Researcher: The target is a DUF192 domain-containing protein from Alphaproteobacteria.

Target sequence: MALLIALMLPLEARALAVRQLEIETKTGPRHFTVEIADTDATRAYGLMQRTELPADRGMLFDFIEPQPVAFWMKDTLIPLDMLFIDKRGLILRIHKQAVPESETPIPSGFPVRAVLEIGGGQSDRQGIAVGDRVRDPIFPAP

Starting antibody Fv: VH: QVQLQQSGAELVRPGTSVKISCKASGYTFTNYHMGWVKQRPGHGLEWIGDIYPKNGKANYNEKFKGKATLTADTSSSTAYMQLSSLTSEDSAVYFCATRIGEADYWGQGTTLTVSS VL: DIQMTQSSSSFSVSLGDRTTITCKASEDIRGSLAWFQQKPGNAPRLLISGATTLQTGVPSRFSGSGSGKDYTLSITSLQTEDVATYYCQQRYIRPPTFGGGTKLEIK

The predicted pose of the binder on its target:
């Protein structure tokens, strides 16, 4: 039975849906091409084993129903910024420069509809701040 | 000022082992993976593996499992690569490298010559 | 493992000309492509990360483009100091892998 897990993991965990996402910042829109993690398995795996995440790329963790969550950096090899997003698409917290391989949980502290992970330091470089609004089909229009 | 200083060139016999060092300065050694790369003429560049110094976890290219052993000494901010059971195919230049932010930092290279 | 292919092993180009170097991945690497320059006796020097992001101190005559499996390094107005071997590397997923290299020579 041990071999069954190895056969199930490699093939489909990497074939995530991809779409464009926009963040409205004080100095204009920022565009990201994001992979969508919307199942327990894809959210748990996340960006593990990635060795780079380009400036215009990210992963949107869709929890479907707003709920408190906790993230960590286990098996995650690059620093990340974590943007915690409520049901309206509003960024309520940014955890910057999460440390690679850290197993210390980073709780949301409040219900989130989604978390967007982008490259460590990209929130600062692109002027993305708490209070900015994320536009994606999972969020209602204003 | 980030710097990676590697140990000097080695001339060794087949069947022996060698340990190459990479001393880091100018950044927090424990917060970033240290990678190792092999370069032979005509074979380009090959990633050997990396180590996360804070927990000592090493990851290897399957091609180098059993050949290379990666360790780190956090008290001296030094990463090590041991190569075992040396053959002439291990003759190469070996680099350590780390990525900090969007920048790469590379050691100067260590030339290993395995000669009978 | 993701195979990286640089189809040309060498180019001879005139000073001041534009040249391009191509790199093909065996699967989609989502733009996680780096370009390195290496001169004899030296370590590789990172020129471009994320397929398009020019590194600090790299002349603006270097640029990168591409997506999916297909990537290009462009050098406009070629200079003598650009004589080197150029490698691509995928940084999408472990193990990171390099292309075979393209040597750039002056006519």

All structures and outcomes here come from a structure prediction model, and none has been measured in an experiment.

Numbering each chain sequentially, the first variant is heavy Y52D + light E27D. Heavy Tyr52 in CDR-H2 lies against target Pro100 and Glu101 and hydrogen bonds to the Pro100 backbone, while light Glu27 grazes target Arg14. What happens?

Modeller: The pair is predicted to destabilize the complex severely, and no reliable pose emerges. Putting an aspartate beside target Glu101 may cause repulsion, though the edits are not tested separately.

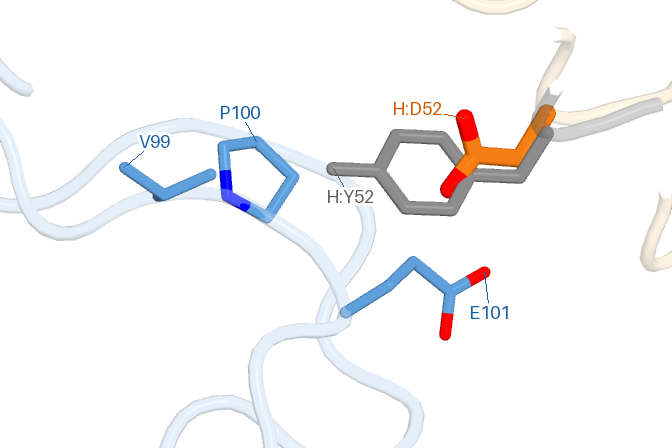
Heavy Y52D with target Val99, Pro100 and Glu101, showing the old side chain in gray, the new in orange and target residues in blue. The close-ups each come from a single predicted structure, whose polar contacts are dashed; only those that persist from model to model count as bonds in the text.

Researcher: What about heavy Y52F + light S32V+R91T+R94Y? Besides the Tyr52 contacts, light Ser32 rests on target Glu52 and Pro54. In CDR-L3, Arg91 hydrogen bonds through its backbone to target Thr51 and Glu52, and Arg94 bonds to target Gln49 and touches Leu77.

Modeller: This is a poorer predicted binder, with no dependable placement. The CDR-L3 edits may disturb backbone pairing with the target loop, but no single edit can be blamed.

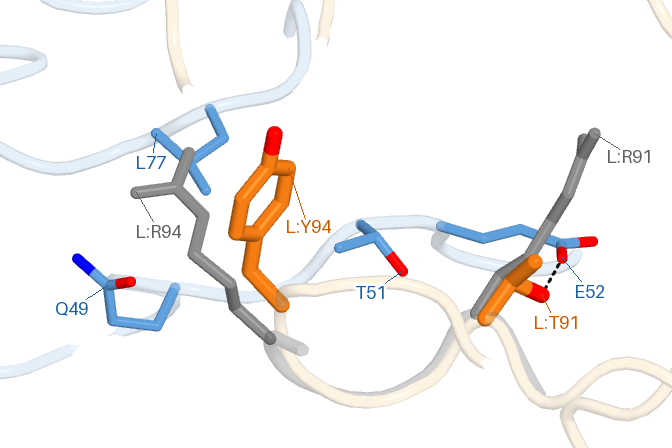
Light R91T and R94Y with target Gln49, Thr51, Glu52 and Leu77.

Researcher: And light G50Y+R91S? The backbone of light Gly50 in CDR-L2 hydrogen bonds to target Glu52, which light Arg91 also lies against.

Modeller: It is much less likely to bind, by the model, which settles on no clear pose. Tyrosine could crowd the space glycine leaves, and serine lacks the reach and charge that suit arginine to a glutamate neighbour.

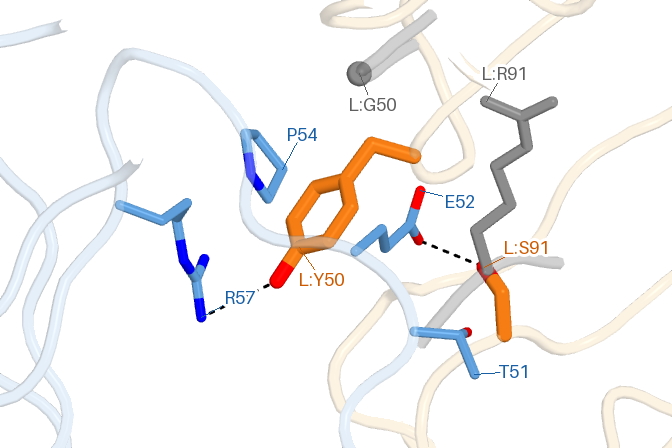
Light R91S and G50Y with target Thr51, Glu52, Pro54 and Arg57.

Researcher: How does heavy Y52R+K57Y+R99Y + light R94Q fare? Heavy Lys57 forms a salt bridge with target Asp75, and heavy Arg99 hydrogen bonds to the target Thr51 backbone. Heavy Tyr52 and light Arg94 start with the contacts already described.

Modeller: The combination is predicted to impair binding greatly. Its pose is too uncertain to read, so I can only suspect that several polar anchors are lost together.

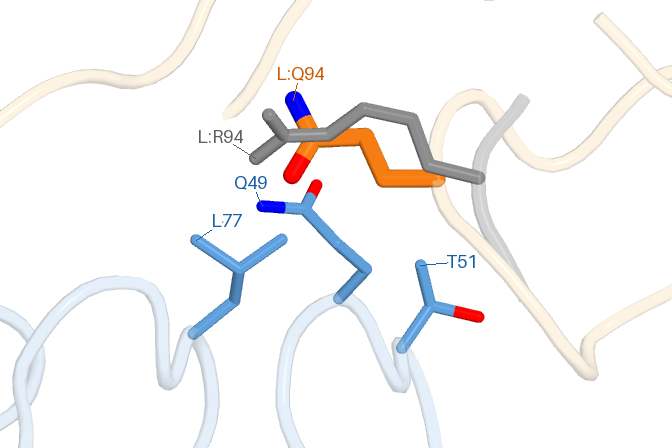
Light R94Q with target Gln49, Thr51 and Leu77.

Researcher: Consider heavy G101E + light G31D. Heavy Gly101 in CDR-H3 has no consistent contact, and light Gly31 in CDR-L1 just brushes target Pro54 and Arg57.

Modeller: These edits are predicted to stabilize the complex, and the variant becomes the reference. Heavy Glu101 forms a salt bridge with target Arg125, and light Asp31 with target Arg57. That charge pairing probably outweighs losing the light Gly50 hydrogen bond and having light Arg30 near the similarly charged Arg57. Each edit's share is unknown.

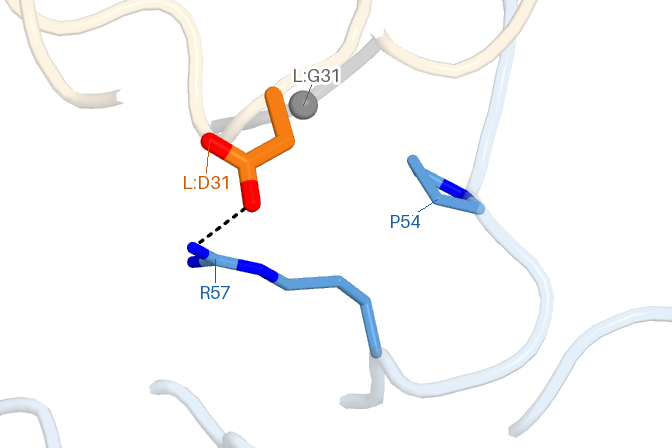
Light G31D with target Pro54 and Arg57.

Researcher: What does light Y92F do? Light Tyr92 rests on target Arg50, hydrogen bonds to it, and pairs backbones with target Thr51.

Modeller: Predicted binding is essentially unchanged, so the reference stays. Phenylalanine keeps the packing and backbone pairing, suggesting that the side-chain hydrogen bond adds little. Light Arg30 merely trades one positive neighbour, target Arg57, for another, Arg50.

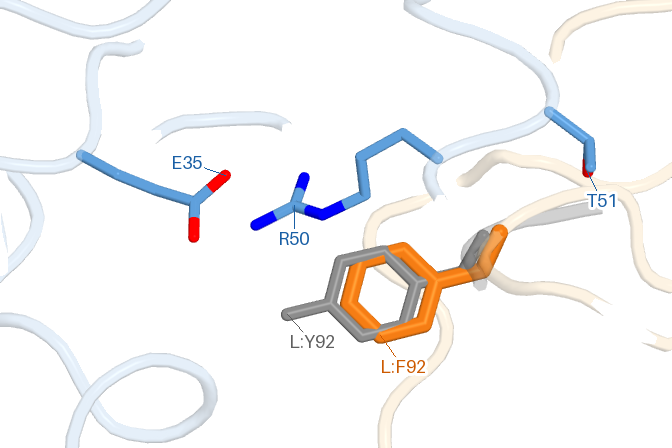
Light Y92F with target Glu35, Arg50 and Thr51.

Researcher: Suppose it is heavy N55Y + light Y92F. Heavy Asn55 in CDR-H2 only skims target Glu101, and light Tyr92 sits as before.

Modeller: The variant is about as likely to bind, by the model, and is not kept. Heavy Tyr55 lies on target Glu101 and Ser102, heavy Lys57 now touches that glutamate too, and light Phe92 behaves as before. The added contact brings no evident benefit here.

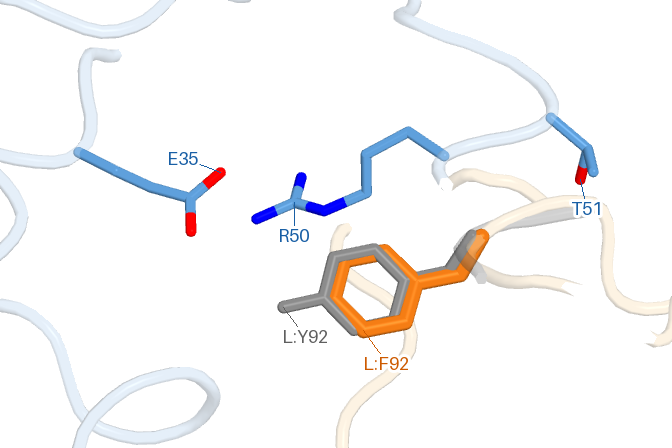
Light Y92F with target Glu35, Arg50 and Thr51.

Researcher: Take heavy Y52T+N55Y+E102W + light R30L. In the reference, heavy Tyr52 rests on target Glu101 and heavy Asn55 skims it. Heavy Glu102 hardly reaches target Gln122 and Arg125. Light Arg30 has a salt bridge to target Glu35 but sits near Arg57.

Modeller: This is a better predicted binder and becomes the reference. Heavy Trp102 spreads over target Pro54, Ala55, Gly119, Gln122 and Arg125 and hydrogen bonds to the Leu53 backbone. Heavy Thr52 and Tyr55 both lie against target Glu101, and light Leu30 touches target Glu35 without repelling Arg57. Heavy Tyr32 gains contact with target Pro79 and heavy Glu101 bonds to target Gln97, while heavy His33 lets go of target Glu101. The broad ring and the relief of repulsion may both help, but this variant cannot separate them.

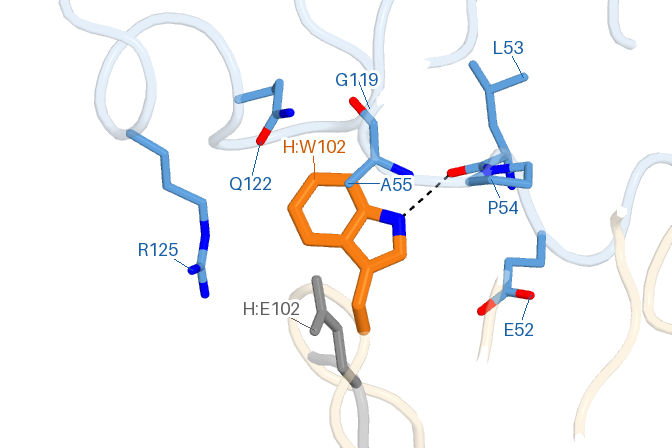
Heavy E102W with target Glu52, Leu53, Pro54, Ala55, Gly119, Gln122 and Arg125.

Researcher: And light Y92F on this reference, where Tyr92 rests on target Arg50 and pairs backbones with target Thr51?

Modeller: It makes no appreciable difference to predicted binding, and tyrosine stays. Phenylalanine preserves those contacts, so the hydroxyl again looks dispensable.

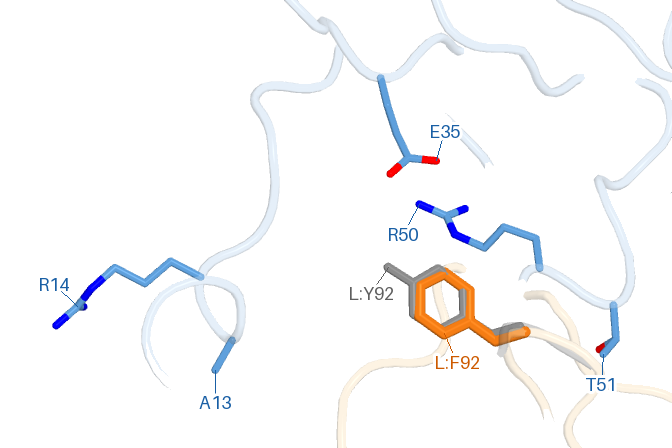
Light Y92F with target Ala13, Arg14, Glu35, Arg50 and Thr51.

Researcher: What of heavy Y32S+H33L+Y55N + light I93S? In CDR-H1, Tyr32 touches target Pro79 and His33 hydrogen bonds to the target Leu77 backbone. Heavy Tyr55 covers target Glu101 and Ser102, and light Ile93 leans on target Gln49.

Modeller: The set is predicted to impair binding and is dropped. Heavy Leu33 meets target Leu77 and Pro100, but heavy Ser32 loses steady contact, and heavy Asn55 and light Ser93 only graze the target. The hydrogen bonds from heavy Glu101 and Trp102 also go. Shrinking several side chains probably costs more than the new contacts return.

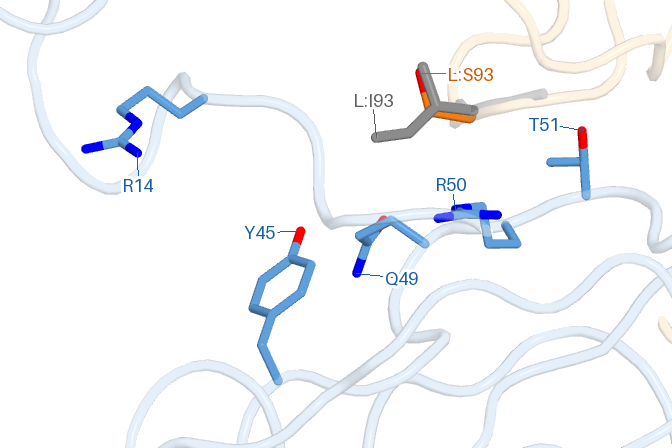
Light I93S with target Arg14, Tyr45, Gln49, Arg50 and Thr51.

Researcher: How about heavy T52K? The threonine sits against target Glu101.

Modeller: It is predicted to destabilize the complex, so threonine remains. Lysine hydrogen bonds to the target Pro100 backbone but forms no salt bridge with target Glu101. Although heavy His33 regains that glutamate, heavy Tyr32 leaves target Pro79, and the CDR-H3 bonds to target Gln97 and Leu53 disappear. The long side chain may shift how the heavy chain sits.

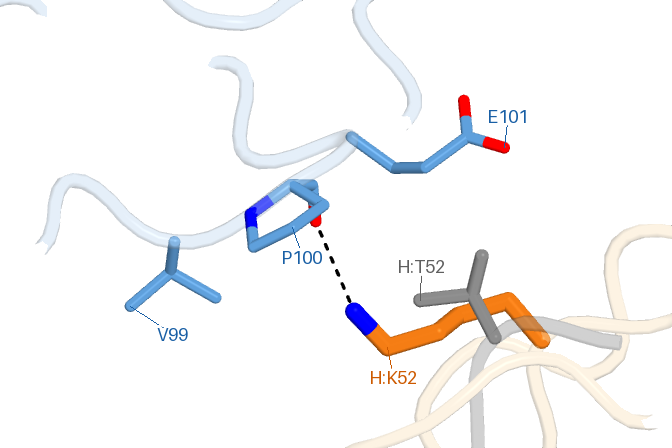
Heavy T52K with target Val99, Pro100 and Glu101.

Researcher: And light L30Y, where the leucine rests on target Glu35?

Modeller: That gives a far poorer predicted binder, and leucine stays. The tyrosine contacts target Val18 instead, perhaps because its rigid ring fits badly beside Glu35. The contacts alone do not explain so large a loss.

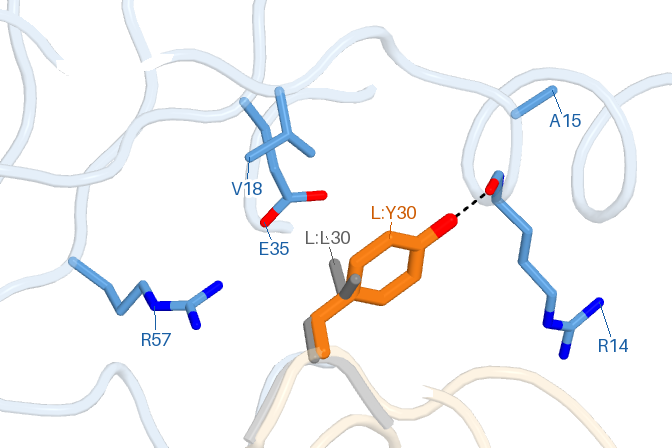
Light L30Y with target Arg14, Ala15, Val18, Glu35 and Arg57.

Researcher: What comes of heavy H33F? The histidine hydrogen bonds to the target Leu77 backbone.

Modeller: This edit is predicted to improve binding and is carried into the reference. Phenylalanine gives up the hydrogen bond and lies against Leu77, which heavy Asp50 now touches too. Light Arg94 gains contact with target Thr51 and a salt bridge to target Glu101. A nonpolar ring likely suits the leucine better than histidine does.

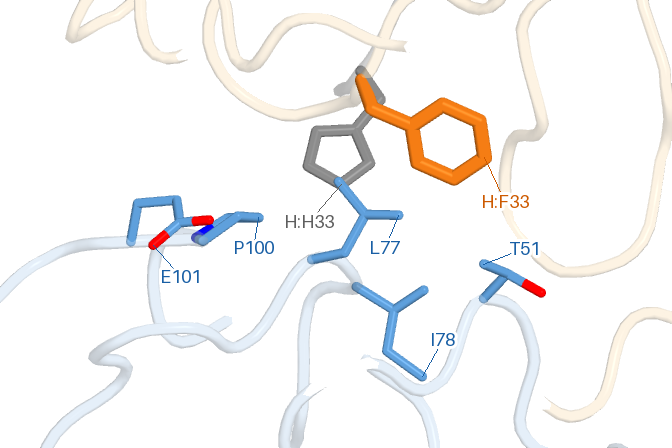
Heavy H33F with target Thr51, Leu77, Ile78, Pro100 and Glu101.

Researcher: Consider heavy R99Y + light R91N. Heavy Arg99 hydrogen bonds to the target Thr51 backbone. Light Arg91 has backbone bonds to target Thr51 and Glu52, plus a salt bridge with Glu52.

Modeller: The variant is far less likely to bind, by the model, and is discarded. The antibody adopts a different pose, with heavy Tyr99 on target Gln20 and Thr33 and light Asn91 bonded to target His31. The arginines may hold it on the original loop, though neither is ever replaced alone.

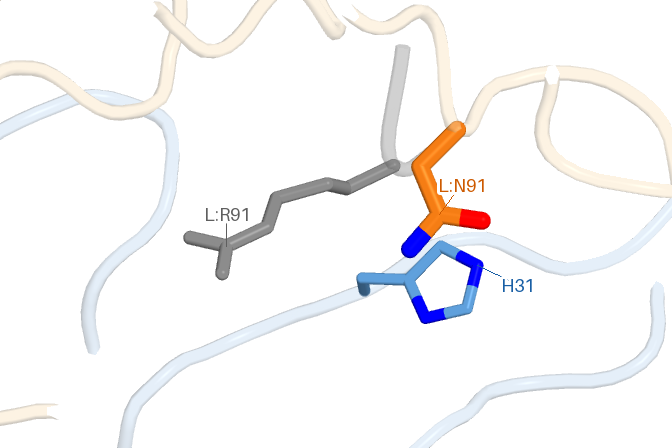
Light R91N with target His31, the previous binder overlaid on the new pose.

Researcher: What about heavy W102R? The tryptophan covers target Glu52, Pro54, Ala55, Gly119, Gln122 and Arg125 and bonds to the Leu53 backbone.

Modeller: It is predicted to destabilize the complex sharply, so tryptophan stays. Arginine keeps the hydrogen bond but packs only against Pro54 and Ala55, and light Arg94 slips off target Thr51. The ring's broad coverage probably matters, and a positive charge may be unwelcome near target Arg125.

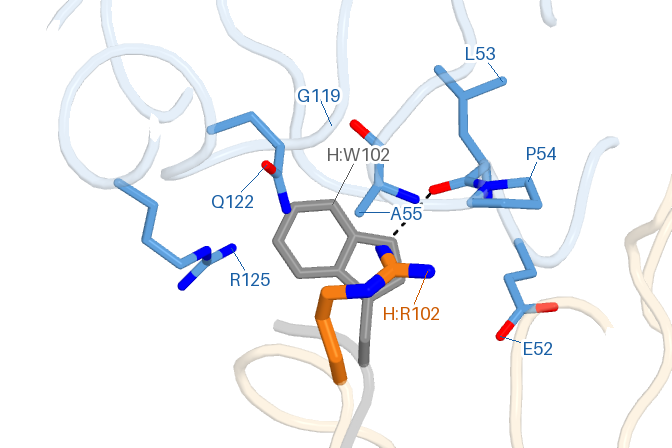
Heavy W102R with target Glu52, Leu53, Pro54, Ala55, Gly119, Gln122 and Arg125.

Researcher: Which design is best overall?

Modeller: The one carrying heavy H33F+Y52T+N55Y+G101E+E102W + light R30L+G31D. It is a far better predicted binder than the start, with a confidently modelled interface.

Its sequence: VH: QVQLQQSGAELVRPGTSVKISCKASGYTFTNYFMGWVKQRPGHGLEWIGDITPKYGKANYNEKFKGKATLTADTSSSTAYMQLSSLTSEDSAVYFCATRIEWADYWGQGTTLTVSS VL: DIQMTQSSSSFSVSLGDRTTITCKASEDILDSLAWFQQKPGNAPRLLISGATTLQTGVPSRFSGSGSGKDYTLSITSLQTEDVATYYCQQRYIRPPTFGGGTKLEIK

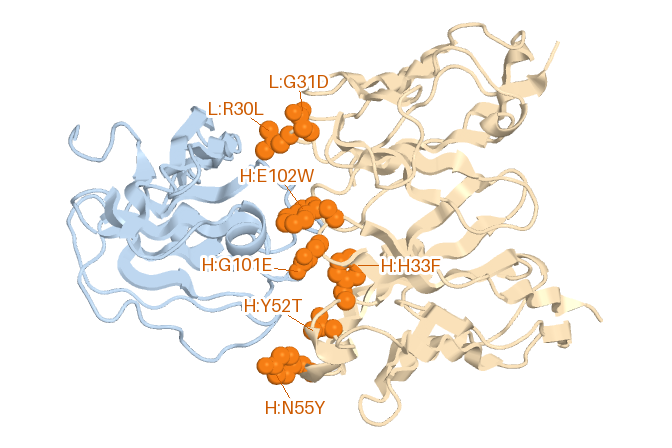
The whole final complex, with the target in pale blue, the binder in pale orange and side chains changed from the start as orange spheres.

Researcher: So what does this target want from a binder?

Modeller: The predictions favor a firm hold on the target loop from Gln49 to Ala55, with arginines at light 91, light 94 and heavy 99, although these are only tested in combinations. Single edits support tryptophan at heavy 102, bridging that loop and the helix bearing Gln122 and Arg125, and phenylalanine at heavy 33 against target Leu77. As a pair, acidic residues at heavy 101 and light 31 suit target Arg125 and Arg57. Light 92 accepts tyrosine or phenylalanine against target Arg50.

The predictions also favor leucine over tyrosine at light 30 and threonine over lysine at heavy 52. They argue against arginine at heavy 102, against removing several anchoring arginines together, and against shrinking the side chains at heavy 32, heavy 55 and light 93 all at once.